Biochemist: The target is a bacterial DUF3024 domain-containing protein: MALTEVQRAQVDKLLTAYCAKRVPPAVQPKVRLGYRIEGNAVILFEERPAFQPPHDWQELVIAKFTYVGTKREWQLYCQHRDLRWHSYQALPAASSFAKLLDEVDADPTGIFWG

The starting minibinder is: MKKYSKEELADLMIEYAEKGEYSEEDIDFFYEQMKMHGLAEKIIYRILYAVFEPPPDSPRNLRNVLERYLLQ

Computed backbone of the complex, before any changes:
């Protein structure tokens, strides 16, 4: 089930602002932030150059937000070392996308940025 | 190449992060060691970025990263 136009517009607004805020000029040559929307899921990721030549940019996923229409809620996932998505246990869901994005930004457990 | 324990690698990585200098040979050493321990490449890169190119606003990220991705 894909996001509604209203939901997509909200995600685009919040994540465009967030990605721009988080990548200050001093780190722009080394780090990029982006997101993509796939159906009902929003994936936030960063890109960094590989250490080995030719230094191709590598994507590292940060968080996945999934809207579950039957529950009218967003769910937050983090990736573990098995490269699978796991529910973020400290705040697994919220009715607002903005609340989950604030949790990712604050990152009290260190699982997203750190 | 001799295989170091995960604990030895973590200690070495902390030393490298503290001294703040490294060579391409150091990167290759840690990469190959983590490959021998079966870590997925994306996880290896998460660890390498934490050791050698840490974000400036998270000085404790390395120890959390090592516990989560290498020592578990």
């Amino acid at each position: 089930m894909a996001l509604t136009e209203v939901q997509r517009a909200q995600v685009d607004k919040l994540l465009t602002a967030y990605c721009a805020k988080r990548v200050p000029p001093a780190v722009q040559p080394k780090v990029r932030l982006g997101y993509r929307i796939e159906g009902n899921a929003v994936i936030l990721f960063e890109e960094r150059p590989a250490f080995q030549p030719p230094h191709d940019w590598q994507e590292l996923v940060i968080a996945k937000f999934t809207y579950v229409g039957t529950k009218r809620e967003w769910q937050l996932y983090c990736q573990h070392r098995d490269l699978r998505w796991h529910s973020y246990q400290a705040l697994p869901a919220a009715s607002s996308f903005a609340k989950l994005l604030d949790e990712v930004d604050a990152d009290p457990t260190g699982i997203f940025w750190g | 190449m001799k295989k170091y324990s995960k604990e030895e690698l973590a200690d070495l990585m902390i030393e490298y992060a503290e001294k703040g200098e490294y060579s391409e040979e150091d990167i290759d050493f840690f990469y190959e060691q983590m490959k021998m321990h079966g870590l997925a490449e994306k996880i290896i890169y998460r660890i390498l970025y934490a050791v050698f190119e840490p974000p400036p606003d998270s000085p404790r990220n390395l120890r959390n990263v090592l516990e989560r991705y290498l020592l578990q």

Structural biologist: Every structure and every change in binding here comes from computer prediction, not from measurement.

Biochemist: What happens with Y45I and L70W in the binder?

Structural biologist: Y45 rests against target A50 and F51 and hydrogen-bonds to Q52, while L70 only grazes target R81. The predicted effect is strongly negative. No reliable pose emerges. Isoleucine lacks tyrosine's ring and hydroxyl, which may matter, but the bulky tryptophan could also be responsible.

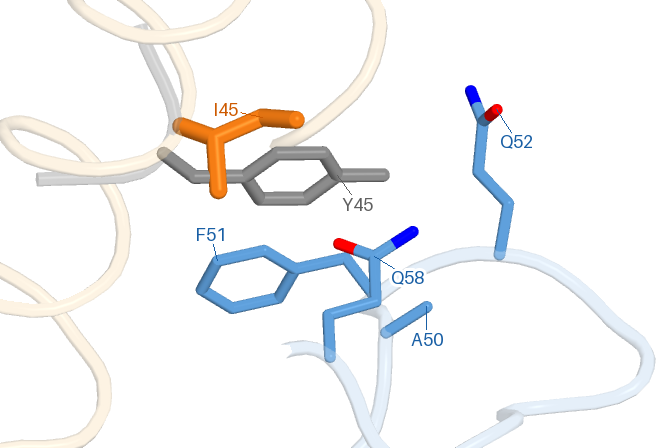
Binder Y45I near target A50, F51 and Q52, with the old side chain gray, the new one orange and target residues blue. These views use one predicted model apiece and draw its polar contacts as dashes; a bond that most other predictions lack is treated as absent in the text.

Biochemist: What about K42N with R68L?

Structural biologist: Binder K42 hydrogen-bonds to the backbone of target E59. R68 does likewise with target T109 and G110, and lies against I111. The pair has a negative predicted effect. N42 makes only glancing contacts, and L68 keeps just I111. The lost hydrogen bonds may contribute, though others form elsewhere.

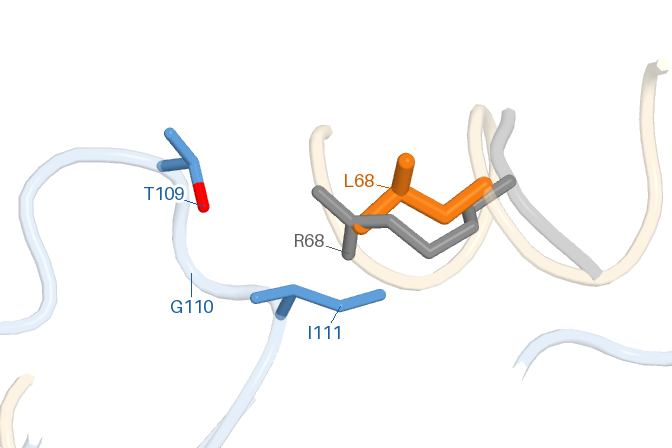
Binder R68L beside target T109, G110 and I111.

Biochemist: And R68F, together with I43V?

Structural biologist: R68 has those same contacts, and binder I43, in helix 3, sits against target R81 and L83. The prediction is negative here too. V43 keeps both partners, and F68 covers target T109, G110 and I111 without hydrogen bonds. Binder R46 also loses target L60 and Q79, so the cause is hard to place.

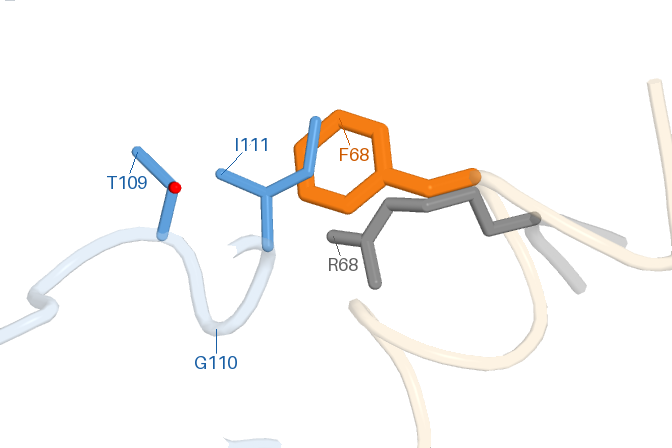
Binder R68F with target T109, G110 and I111.

Biochemist: How do Y22F and I43E fare?

Structural biologist: Binder Y22 skims target F51, and I43 lies on target R81 and L83. Their predicted effect is very negative, leaving no trustworthy pose. A carboxylate probably suits that leucine-lined spot poorly, despite the nearby arginine, though Y22F is not tested separately.

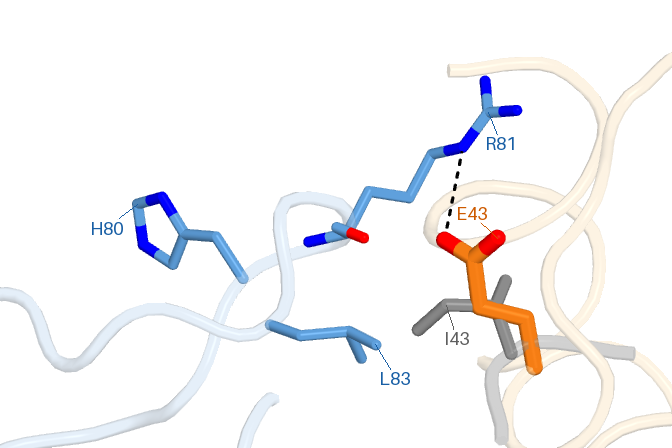
Binder I43E near target H80, R81 and L83.

Biochemist: What do P55L and R68I do?

Structural biologist: Binder P55, in the loop after helix 3, hardly reaches target R48, while R68 bonds to the target's T109 and G110 backbone. The predicted effect is positive, and this becomes the parent sequence. L55 nestles among target R22, V31, L33 and W113, and I68 keeps only I111. Filling that largely hydrophobic patch plausibly outweighs the lost hydrogen bonds, but neither mutation is isolated.

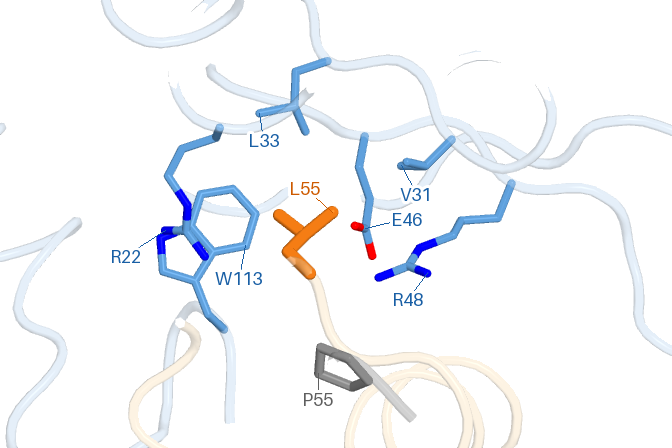
Binder P55L among target R22, V31, L33 and W113.

Biochemist: On that parent sequence, what about D28T and P56F?

Structural biologist: Binder D28 hydrogen-bonds to target Q52. P56 touches target P24 and V27, and its backbone bonds to R22. This step comes out negative in the prediction. T28 has no lasting contact, F56 lies against target R22 and W113, and binder L55 loses target R22 and L33. Proline may help hold the loop in shape, though the missing Q52 bond could count too.

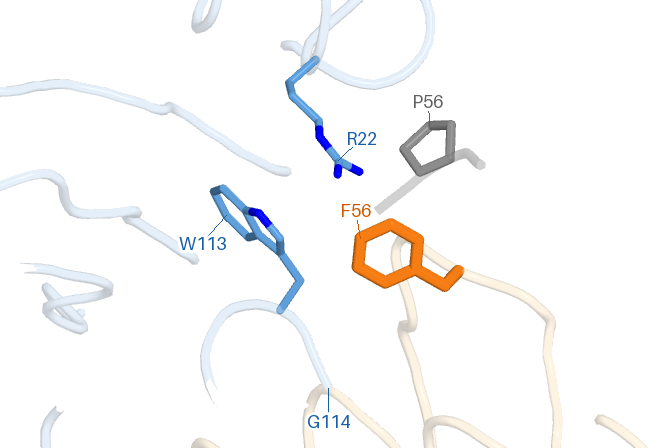
Binder P56F near target R22, W113 and G114, with the old binder overlaid on the new pose.

Biochemist: And P56V, paired with L39E?

Structural biologist: P56 is that same loop proline, and binder L39 just brushes target R81. The predicted effect is large and negative. E39 forms a salt bridge with R81, but V56 has no stable partner, and binder L55 again loses target R22 and L33. That recurrence suggests the proline positions its neighbor.

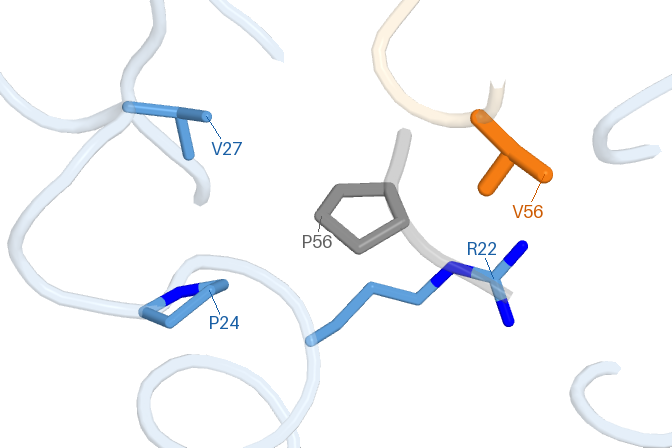
Binder P56V near target R22, P24 and V27.

Biochemist: What comes of L55I and N61L?

Structural biologist: Binder L55 fills the patch around target V31 and W113, and N61 shares a backbone hydrogen bond with target G114. Together they have a negative predicted effect. I55 retains only V31, and L61 scarcely meets G114. Isoleucine branches closer to the backbone and may fit less well, although the lost bond is another candidate.

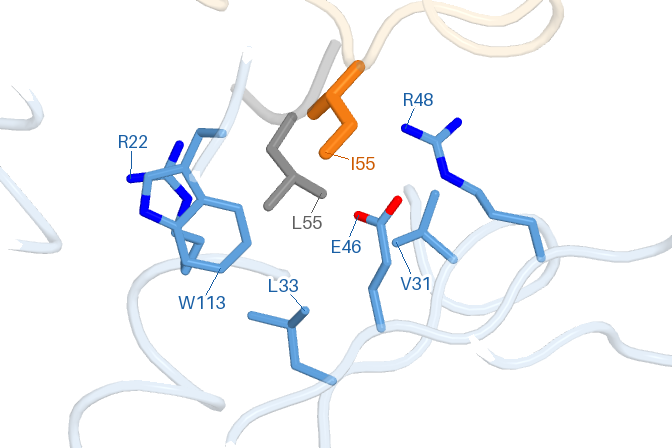
Binder L55I with target R22, V31, L33 and W113.

Biochemist: How about Y31F and K42R?

Structural biologist: Binder Y31 grazes target Q52, while K42 bonds to the target's E59 backbone and leans on L60. Conservative as they look, their predicted effect is negative. F31 still grazes Q52, and R42 touches target L60 and L83 without the bond. Lysine may fit best, since the asparagine variant also loses that bond, but neither change comes alone.

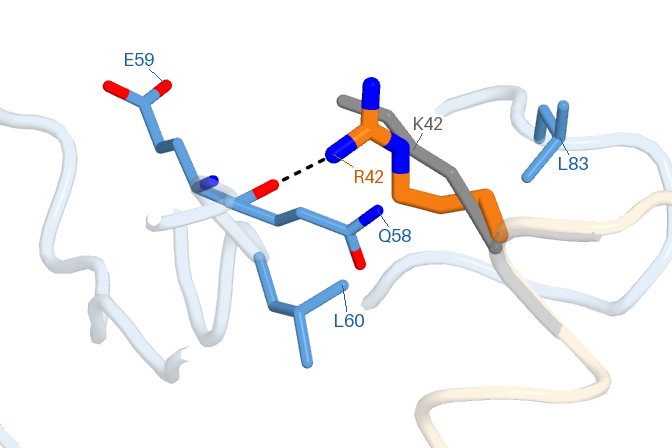
Binder K42R near target E59, L60 and L83.

Biochemist: What do A40I and Y45F give?

Structural biologist: Binder A40 is at the fringe of target L83, and Y45 now lies against target A50, F51 and Q58. The predicted effect is neutral, so the parent sequence stays. I40 reaches L83, and F45 keeps all three partners. The ring seems more important than the hydroxyl.

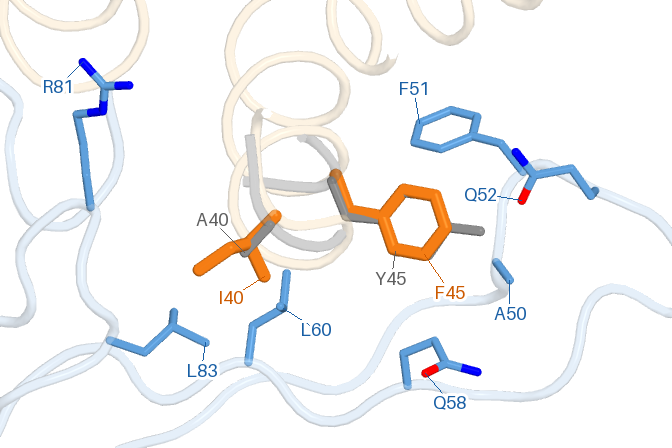
Binder Y45F and A40I with target A50, F51, Q58 and L83.

Biochemist: And L39H with R46H?

Structural biologist: Binder L39 makes slight contact with target R81, and R46 hydrogen-bonds to the backbone of target F112. The modelled effect is negative. H39 remains peripheral, while H46 only skims target L60, I111 and F112. Histidine is probably too short to stand in for arginine here.

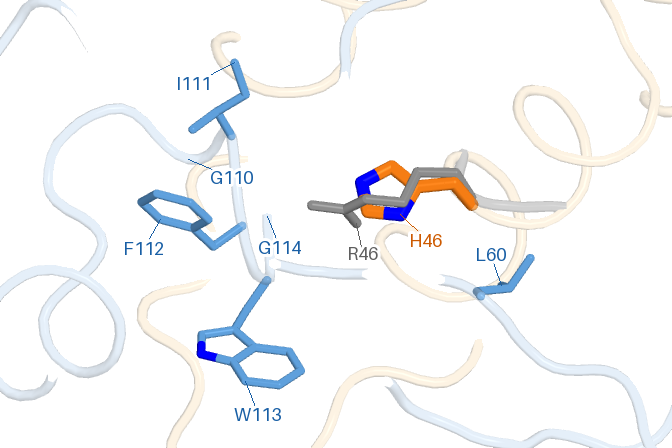
Binder R46H near target L60, I111 and F112.

Biochemist: What happens with the binder's A40K and A50G?

Structural biologist: A40 borders target L83, and binder A50, in helix 3, lightly touches target W113 and G114. The prediction shows a negative effect. K40 lies against L83, while G50 makes no consistent contact. Glycine may loosen the helix, or lysine may be unwelcome near target R81; the contacts don't settle it.

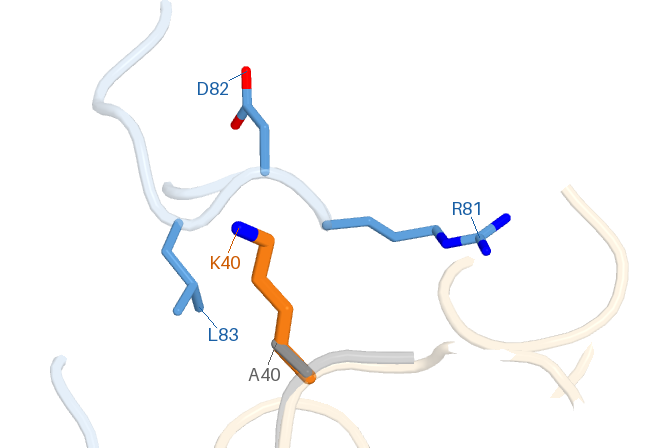
Binder A40K beside target R81, D82 and L83.

Biochemist: What about L39I and L55M?

Structural biologist: Binder L39 grazes target R81, and L55 contacts target R22, V31, L33 and W113. The predicted effect is negligible, and neither is kept. I39 stays at the margin, while M55 holds all those partners except L33. A flexible hydrophobic chain apparently can substitute for leucine.

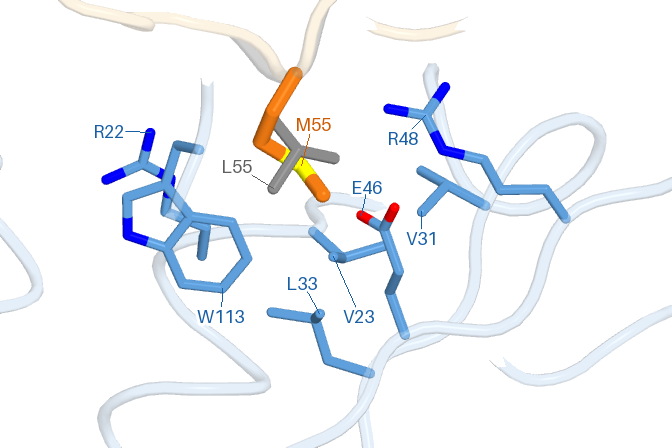
Binder L55M among target R22, V31, L33 and W113.

Biochemist: How do the binder's L48I and A50E turn out?

Structural biologist: L48 rests on target F51, and binder A50 sits at the edge of target W113 and G114. A strongly negative effect is predicted. I48 loses F51, E50 presses against W113, and binder R46 loses its bond to target F112. Glutamate may crowd a tight spot, and the lost packing could add to the cost.

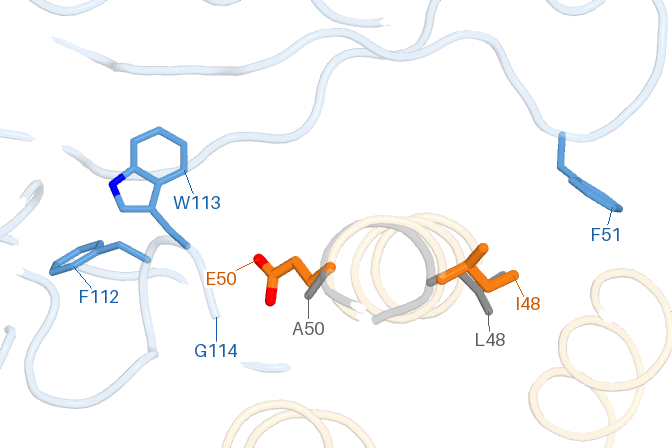
Binder A50E and L48I with target F51, F112, W113 and G114.

Biochemist: And Y31I with N64Q?

Structural biologist: Binder Y31 barely reaches target Q52, and N64, in helix 4, hydrogen-bonds to the backbone of target T109. The predicted effect is essentially nil, leaving the parent sequence unchanged. I31 settles against Q52, and Q64 keeps the bond while also leaning on T109. Either amide seems to serve.

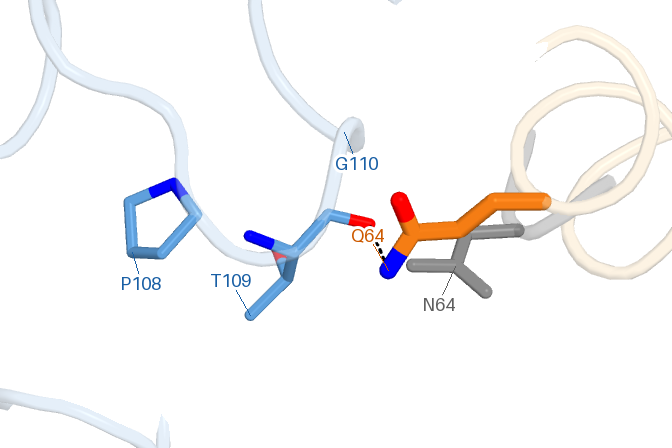
Binder N64Q near target P108, T109 and G110.

Biochemist: What do Y45L and P56F do together?

Structural biologist: Binder Y45 covers target A50, F51 and Q58, while P56 meets target R22, P24 and V27. Their predicted effect is heavily negative. L45 keeps only Q58, F56 only R22, and binder L55 loses target R22, L33 and W113. P56F already appears in a negative step, but the larger drop here fits a need for an aromatic ring at binder position 45.

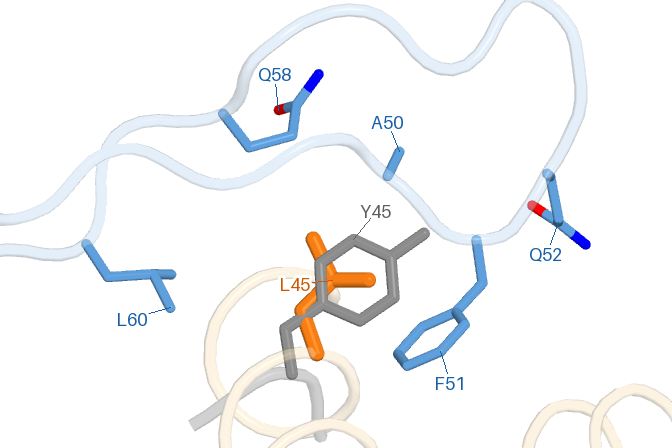
Binder Y45L near target A50, F51 and Q58.

Biochemist: What about A40P and Y69L?

Structural biologist: Binder A40, in the loop before helix 3, grazes target L83. Y69 hydrogen-bonds to the backbone of target Q79 and I111, and rests on I111. The predicted effect is positive, and both are carried forward. P40 sits against L83, and L69 against target H80 and I111. Binder Y22, L39 and R46 gain packing on target F51, R81 and L60, respectively. Proline may stiffen the loop and leucine may allow a snugger fit, but their shares can't be separated.

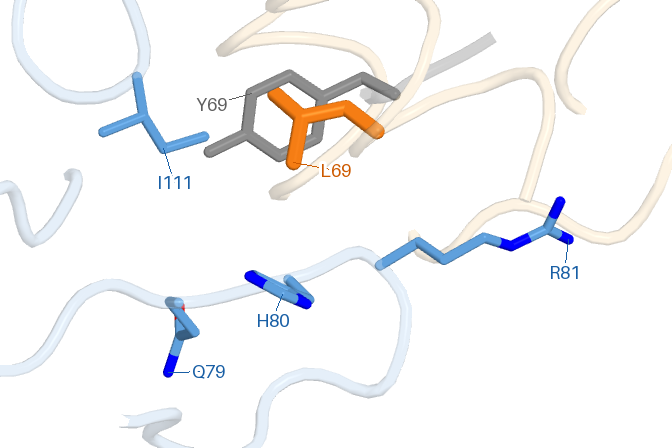
Binder Y69L with target Q79, H80, R81 and I111.

Biochemist: Which design is best overall?

Structural biologist: The one carrying A40P, P55L, R68I and Y69L, with a confidently modelled interface and far better predicted binding than the start: MKKYSKEELADLMIEYAEKGEYSEEDIDFFYEQMKMHGLPEKIIYRILYAVFEPLPDSPRNLRNVLEILLLQ

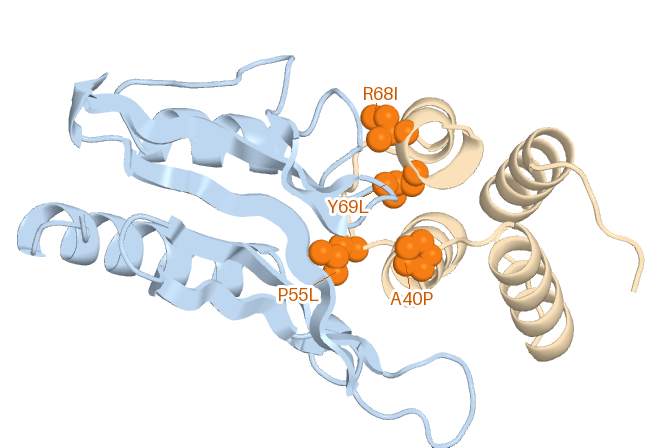
The whole final complex, with the target pale blue, the binder pale orange and side chains that differ from the start as orange spheres.

Biochemist: So what does this target want from a binder?

Structural biologist: The predictions favor hydrophobic and aromatic side chains around target F51, supplied by binder Y45, L48, Y49 and F52, with tyrosine or phenylalanine at 45. They favor leucine or methionine at binder 55 against target V31 and W113, with proline beside it at 56. Binder P40 and I43 cover target L83, and aliphatic I68 and L69 cover target H80 and I111. Binder K42 lies on target L60, while the long R46 and amides at 61 and 64 hydrogen-bond to the target's backbone.

They disfavor an aliphatic residue at binder 45, isoleucine at 48 or 55, glutamate at 43 or 50, and replacing K42, R46, P56 or the small alanine at 50. Since the mutations all come in pairs, each preference is an inference, firmest where several steps agree, as at 45 and 56.